A binder to this site on a terminase from Eubacteriales has to satisfy two kinds of chemistry at once. Helices and an adjoining loop present leucines, methionines and aromatic rings among charged side chains, and covering the oily surface risks stripping water from the charges beside it.

The target sequence is: MAGKRQPAASRWSNTPEYVELKNDMLDDLDTRGLVGRQYTDKVQEYMNLWCWLKMLNEDVVTRGVYVEYSNGATQKGTTDNKSLTIATRVSAQMLNIWTALGFREQATSSRPQTGGEDDEL

The starting binder, a nanobody, is: EVQLVESGGGVVQPGGSLRLSCAASGFIFSAYAMYWYRQAAGIERELIAAIDFVDLIDYVDSVKGRFTISRDNSENTMYLQMNSLRAEDTGLYYCARAYAVVVVKPGGSGASSWGQGTLVTVSS

Co-folded model of the target and the binder:
């Protein structure tokens, strides 16, 4: 069976996993009254990073955590797979978005943040 | 309906081992990060281990080297292998589903859905 070339993170867009996760996050925000483009744009950013992390993980699985190099002379050696380093940064950014969207569960806090502090006053 | 069912808890002597399971249903398991929390009596739940949708794993320092988280997407099940158990590991262990890839931090982070928990008792 021939291997399939994977052109970009878009290969993971519209998969059943992608669609379910995205809709679940949007539904959660909607039930909390967090509607509007500032929220849906952040969910889309999160889903783009989710796709990138899928692609980076495929590279790490395929090539491992250390990769060989040759500089064209008699030298060769190993270096870190940069996809693993990038995946760590992507995971951290995804956590920042997730926290900003209030998906973090707390035992004593269940109220959504209102839009702006002045709404109470 | 999202369901998470923990099993494998019990009574064990210090130094012993247990393997916990978390059976999941009602969602596409492979799309989500999964967490283990524990709660000792009188203490807030503590996030102790996380595994994301690409098998990136993290632990709180107190369990590193003793506990191993894993998942089997074909069985919709997450596991926690607990070795070298200590009295302070006693508590109720919960699995949880999360939207995000997360790094375990001191103080933990929240989850979107929870199981009912399985009790682990480490005593002589």

Residues are numbered sequentially along each chain, not by an antibody scheme. Every structure and outcome here reflects a computed view of the interface rather than a laboratory measurement. Each mutant is built on the best design so far, the incumbent, and compared with it.

The first mutant pairs V54Y in CDR2 with G110M in CDR3. V54 rests against target L53, K54 and N57, while G110 grazes target W98, R104 and E105. The modelled interaction gets weaker, and the starting design stays. No reliable pose emerges, so crowding by either larger side chain is only a guess.

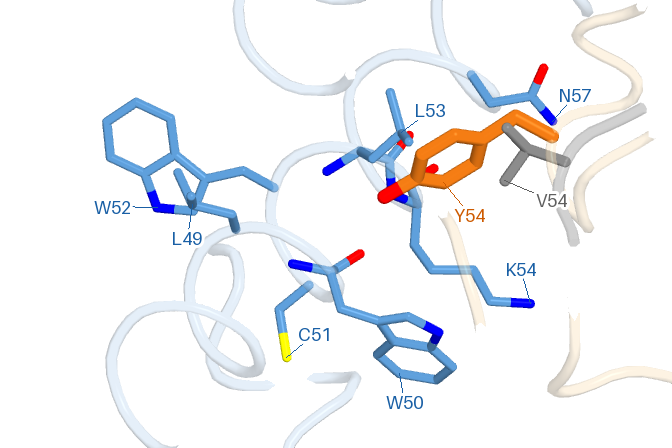
V54Y is laid onto the earlier pose near target L53, K54 and N57, with the old side chain gray, the new one orange and the target blue. The close-ups each come from a single predicted structure, whose polar contacts are dashed; the text counts only contacts that most of the models share.

Next come Y35R and V101I. In CDR1, Y35 only brushes target W98; in CDR3, V101 lies against target S91 and M94 and hydrogen-bonds through its backbone to target Y46. The modelled interaction is essentially unchanged, and neither substitution is kept. Neither new residue holds a steady contact, and the contacts do not explain why that costs so little.

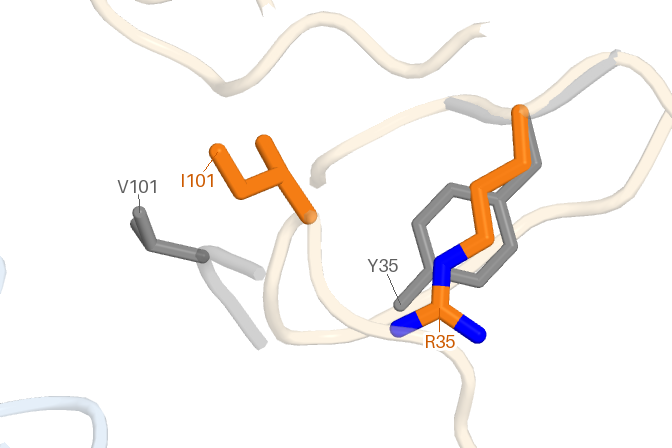
V101I and Y35R are shown with the old binder laid onto the new pose and no target residue close enough to draw.

I28N, Y99R and G110N arrive together. I28 in CDR1 covers target P16, E17 and E20, and Y99 in CDR3 nestles among target L21, D24, M25, D28 and F103; G110 is peripheral. This time the modelled interaction gets far weaker, with no dependable pose. Although arginine might seem suited to two aspartates, losing nonpolar packing at two sites probably outweighs any charge attraction.

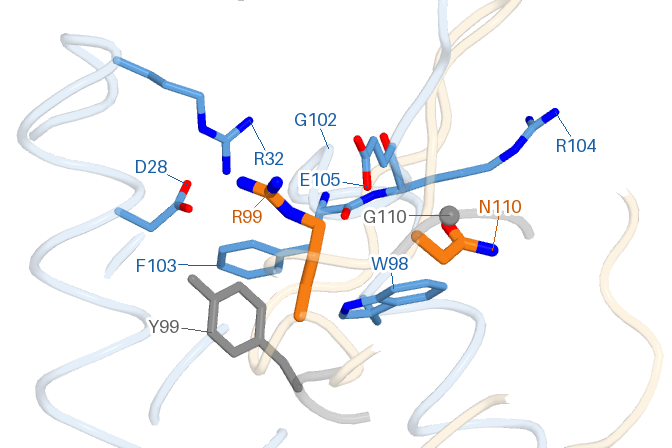
Y99R and G110N are laid onto the earlier pose near target D28, W98 and F103.

Another mutant combines S30D, G108D and G110W, all at the fringe: S30 skims target E17 and K54, and both glycines skim target R104. The result is a much weaker modelled interaction. The binder cannot be placed with confidence; perhaps D30 repels target E17, or CDR3 cannot accommodate larger residues in place of its glycines.

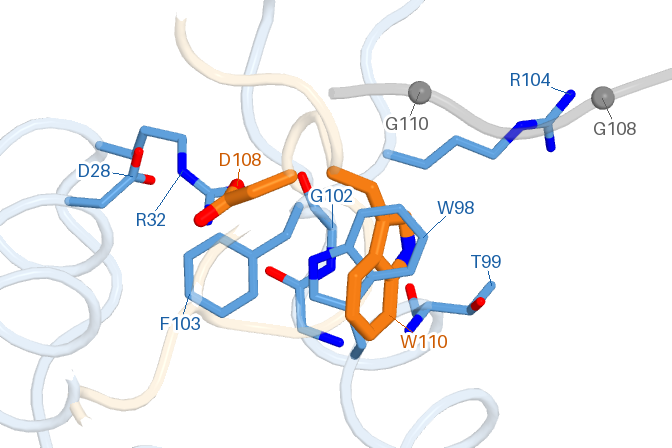
G110W and G108D are laid onto the earlier pose near target W98, F103 and R104.

A100P and V102P put two prolines into CDR3. A100 touches target Y46 and W98, whereas V102 hardly reaches target L95. The modelled interaction gets stronger, making this the incumbent. P100 keeps the backbone hydrogen bond to target Y46 and meets target L21 and W50, P102 meets target S91, and the binder's Y99 gains a backbone hydrogen bond to target W98. Proline restricts backbone rotation, so the pair may hold the loop in a shape that fits.

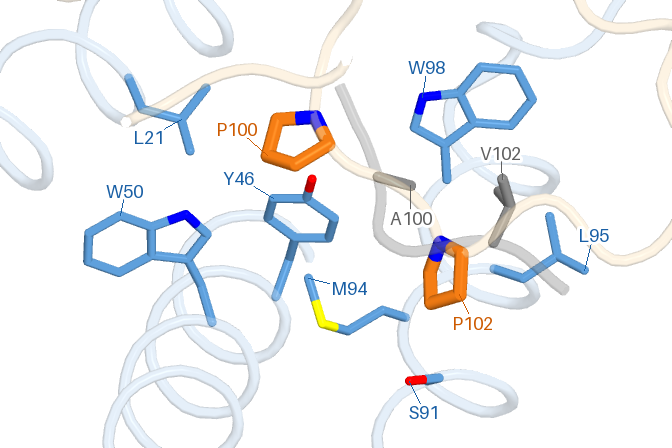
A100P and V102P are shown with target L21, Y46, W50 and S91.

P100I and K105Y then replace that proline against target L21 and W50, and a lysine that grazes target R104. The modelled interaction weakens sharply, and no trustworthy pose remains. Branched isoleucine may be too bulky where alanine and proline both fit, though K105Y could share the blame.

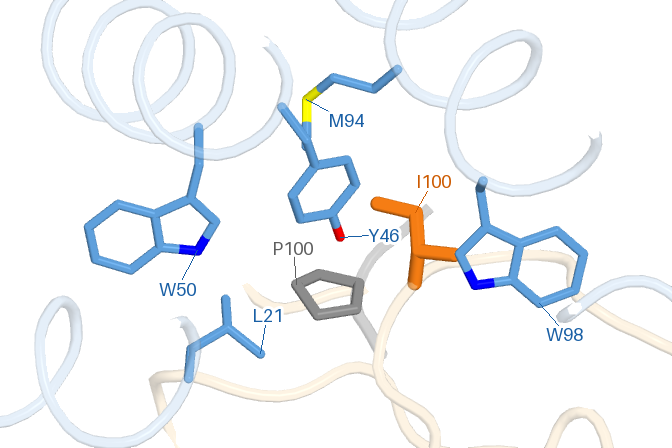
P100I is laid onto the earlier pose among target L21, Y46, W50 and W98.

In the Y99I, V101F mutant, the outgoing tyrosine spans the target patch from L21 to F103 and hydrogen-bonds to target D24, while the outgoing valine sits on target L95 and W98. The modelled interaction gets weaker. In a shifted pose, I99 retains nonpolar contacts but misses both target aspartates, F101 finds no steady partner, and the binder's P100 loses its hold on target L21, Y46 and W50. The new shapes apparently unseat this stretch of loop.

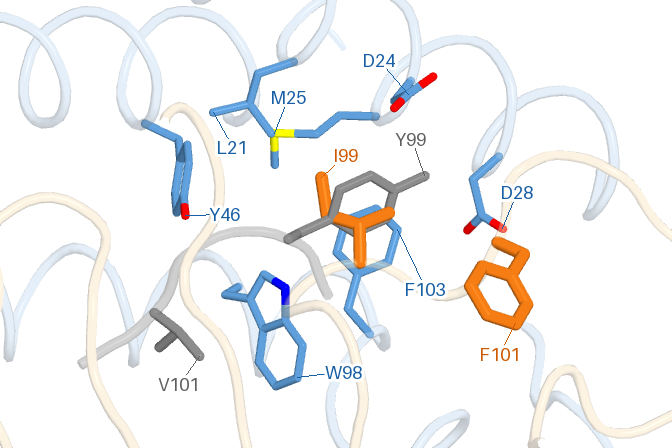
Y99I and V101F are shown with target L21, M25, W98 and F103.

The next set is F27T, Y99F and G110A. F27 in CDR1 barely reaches target E20, Y99 fills the patch just described, and G110 now shares a backbone hydrogen bond with target F103. The modelled interaction gets far stronger, and all three substitutions carry forward. T27 hydrogen-bonds to target E20, which also gains a salt bridge from the binder's R97. F99 gives up the hydrogen bonds to target D24 but preserves the ring's packing, suggesting that the hydroxyl is dispensable. A110 keeps its backbone bond and adds contact with target E105. Any of the three could drive the gain.

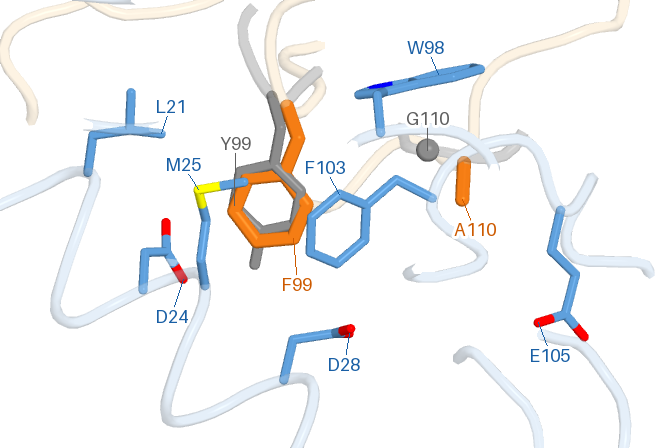
Y99F and G110A are shown with target L21, D24, F103 and E105.

Y32E and F53N exchange two aromatic residues for polar ones. Y32 in CDR1 hydrogen-bonds to target E20 and D24 and leans on target L21; F53 in CDR2 sits among target W50, L53, K54 and M94. A far weaker modelled interaction follows, without a credible pose. Glutamate would face two acids, and asparagine would cover little of the oily patch, so both are plausible culprits.

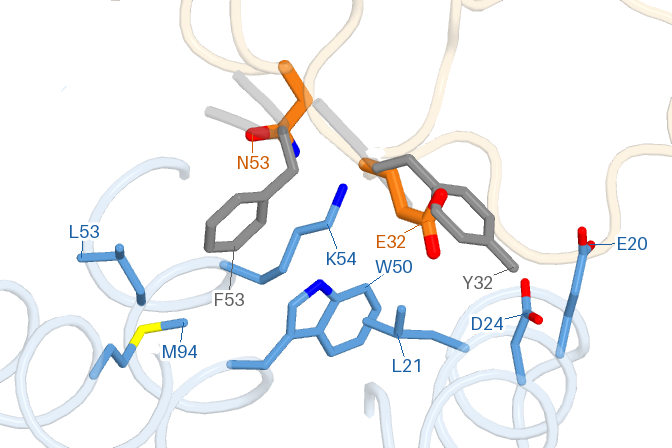
F53N and Y32E are laid onto the earlier pose near target E20, D24, W50 and M94.

P100A restores alanine where proline contacts target L21 and Y46, and S109R replaces a binder serine beside target W98. The modelled interaction weakens. A100 merely brushes target W98, while R109 forms a salt bridge with target D28 but approaches the like charge of target R32. Lost proline contacts and that repulsion may together outweigh the new ion pair.

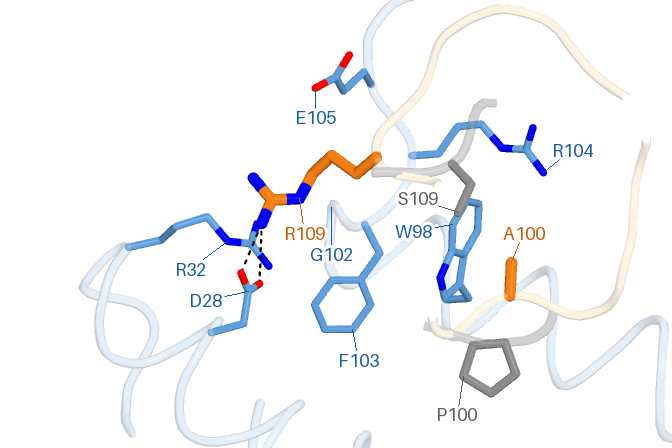
S109R and P100A are shown with target D28, R32, W98 and E105.

Farther along CDR3 are G108P and A111M. G108 lightly touches target W98, R104 and E105, and A111 has no steady partner. Here the modelled interaction gets stronger, and the mutant becomes the incumbent. Neither new side chain makes much contact, but the pose shifts: binder V104 reaches target L95, and binder S109 hydrogen-bonds to target E105 and the backbone of target R104. The benefit therefore looks indirect, perhaps arising from loop shape.

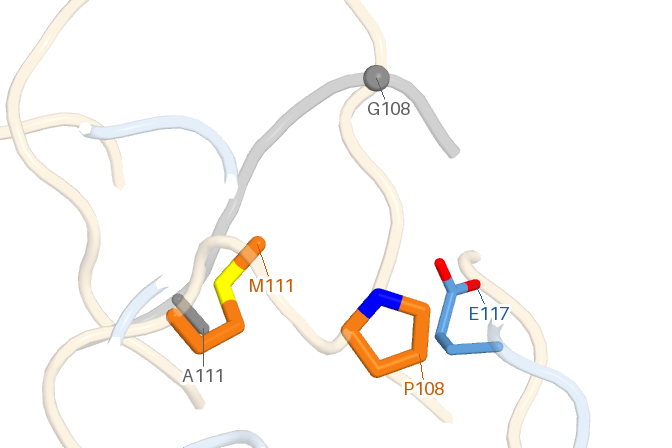
G108P and A111M are shown near target E117, with the old binder laid onto the new pose.

A98S, G107S and M111L alter two residues without steady contacts and a methionine that grazes target Q106 and S109. The modelled interaction comes out weaker. S107 hydrogen-bonds to the backbone of target G102 and F103, but the pose moves, binder S109 loses its bonds to target R104 and E105, and binder P102 leaves target L53. The new bonds seem to come at the expense of more useful contacts.

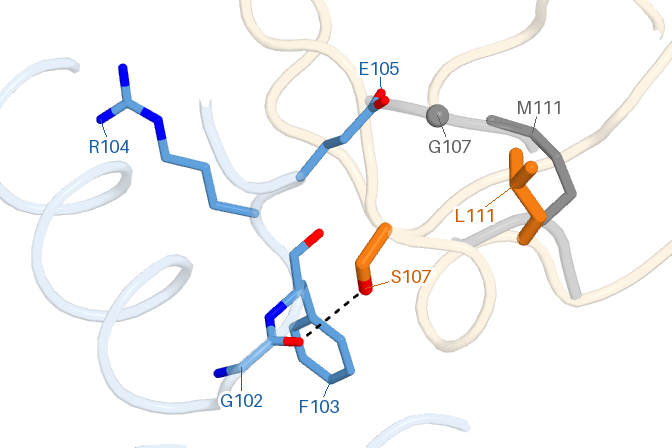
G107S and M111L are shown near target G102 through E105, with the old binder laid onto the new pose.

A31F, P106I and S109L introduce larger nonpolar side chains. A31 lies against target E17, P106 skims target W98, and binder S109 hydrogen-bonds along the target loop. The modelled interaction becomes much weaker. With the pose uncertain, the reasons are tentative: phenylalanine may not fit, and leucine cannot make serine's side-chain hydrogen bonds.

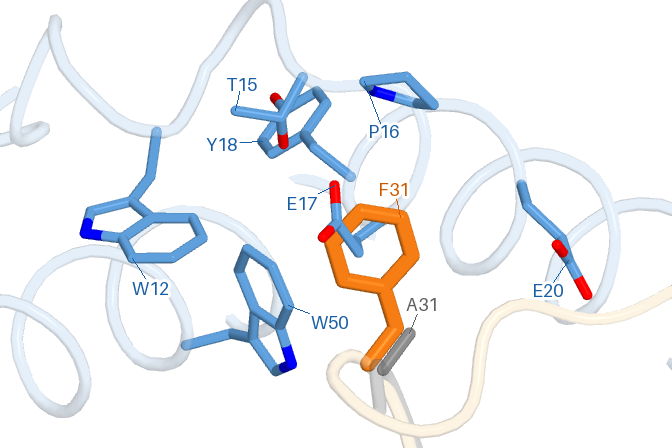
A31F is laid onto the earlier pose near target P16, E17 and W50.

F53N returns, now with V54A. Between them, F53 and V54 cover target W50, L53, K54, N57 and M94. The modelled interaction gets far weaker. N53 retains only a backbone hydrogen bond to target K54, A54 still touches target L53 and N57, and binder S109 loses several bonds. Both mutants containing F53N fare badly, which implicates the missing ring without isolating it.

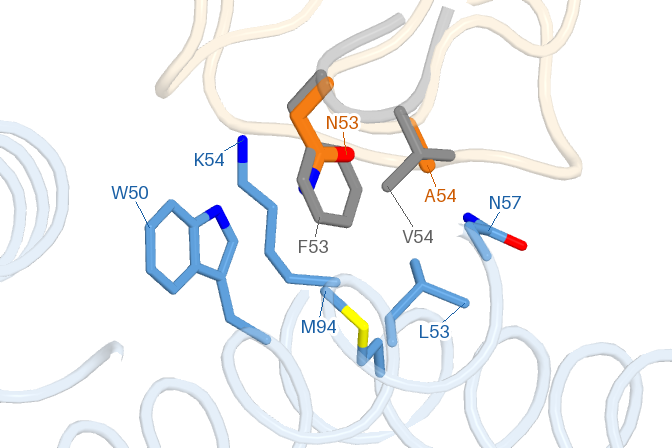
F53N and V54A are shown with target W50, L53, K54, N57 and M94.

V54I and P108M enlarge the valine against target L53, K54 and N57 and replace a proline that just reaches target S109. The modelled interaction holds about level, so the incumbent stays. I54 reproduces valine's contacts and M108 remains marginal, which probably explains the tolerance.

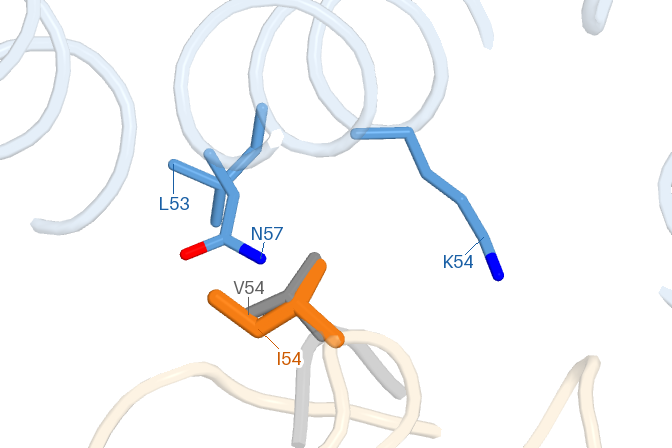
V54I is shown with target L53, K54 and N57.

The best design overall carries F27T, Y99F, A100P, V102P, G108P, G110A and A111M, and its modelled interaction is far stronger than the starting design's, with a confidently predicted interface.

Its sequence is: EVQLVESGGGVVQPGGSLRLSCAASGTIFSAYAMYWYRQAAGIERELIAAIDFVDLIDYVDSVKGRFTISRDNSENTMYLQMNSLRAEDTGLYYCARAFPVPVVKPGPSAMSSWGQGTLVTVSS

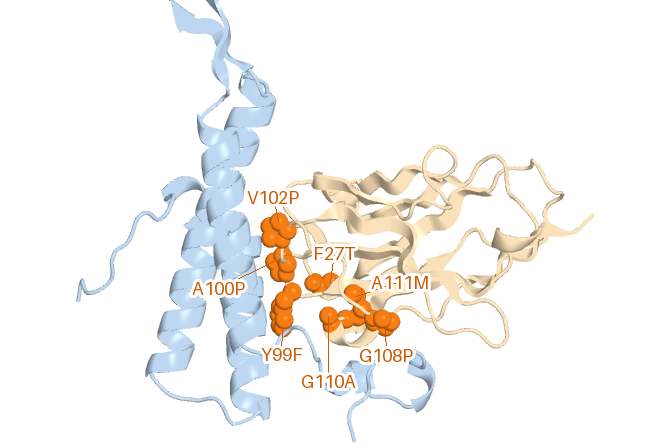
The whole final complex is shown with the target pale blue, the binder pale orange and side chains that differ from the start as orange spheres.

Because substitutions always come in groups here, preferences at single positions are inferences. The predictions favor aromatic rings at binder positions 53 and 99, against the target patches around W50 and L21 respectively, supported by isoleucine at 28 and valine or isoleucine at 54. Target E20 and D24 are best met by hydrogen-bond donors and positive charge, supplied by the binder's T27, Y32 and R97. In CDR3, the favored arrangement has prolines at 100 and 102 flanking a valine, then serine at 109 and a small residue at 110 to bond with the target loop. The predictions disfavor polar replacements for the packing residues, acids facing the target's acidic helix, and added bulk at binder positions 31, 100, 109 and 110.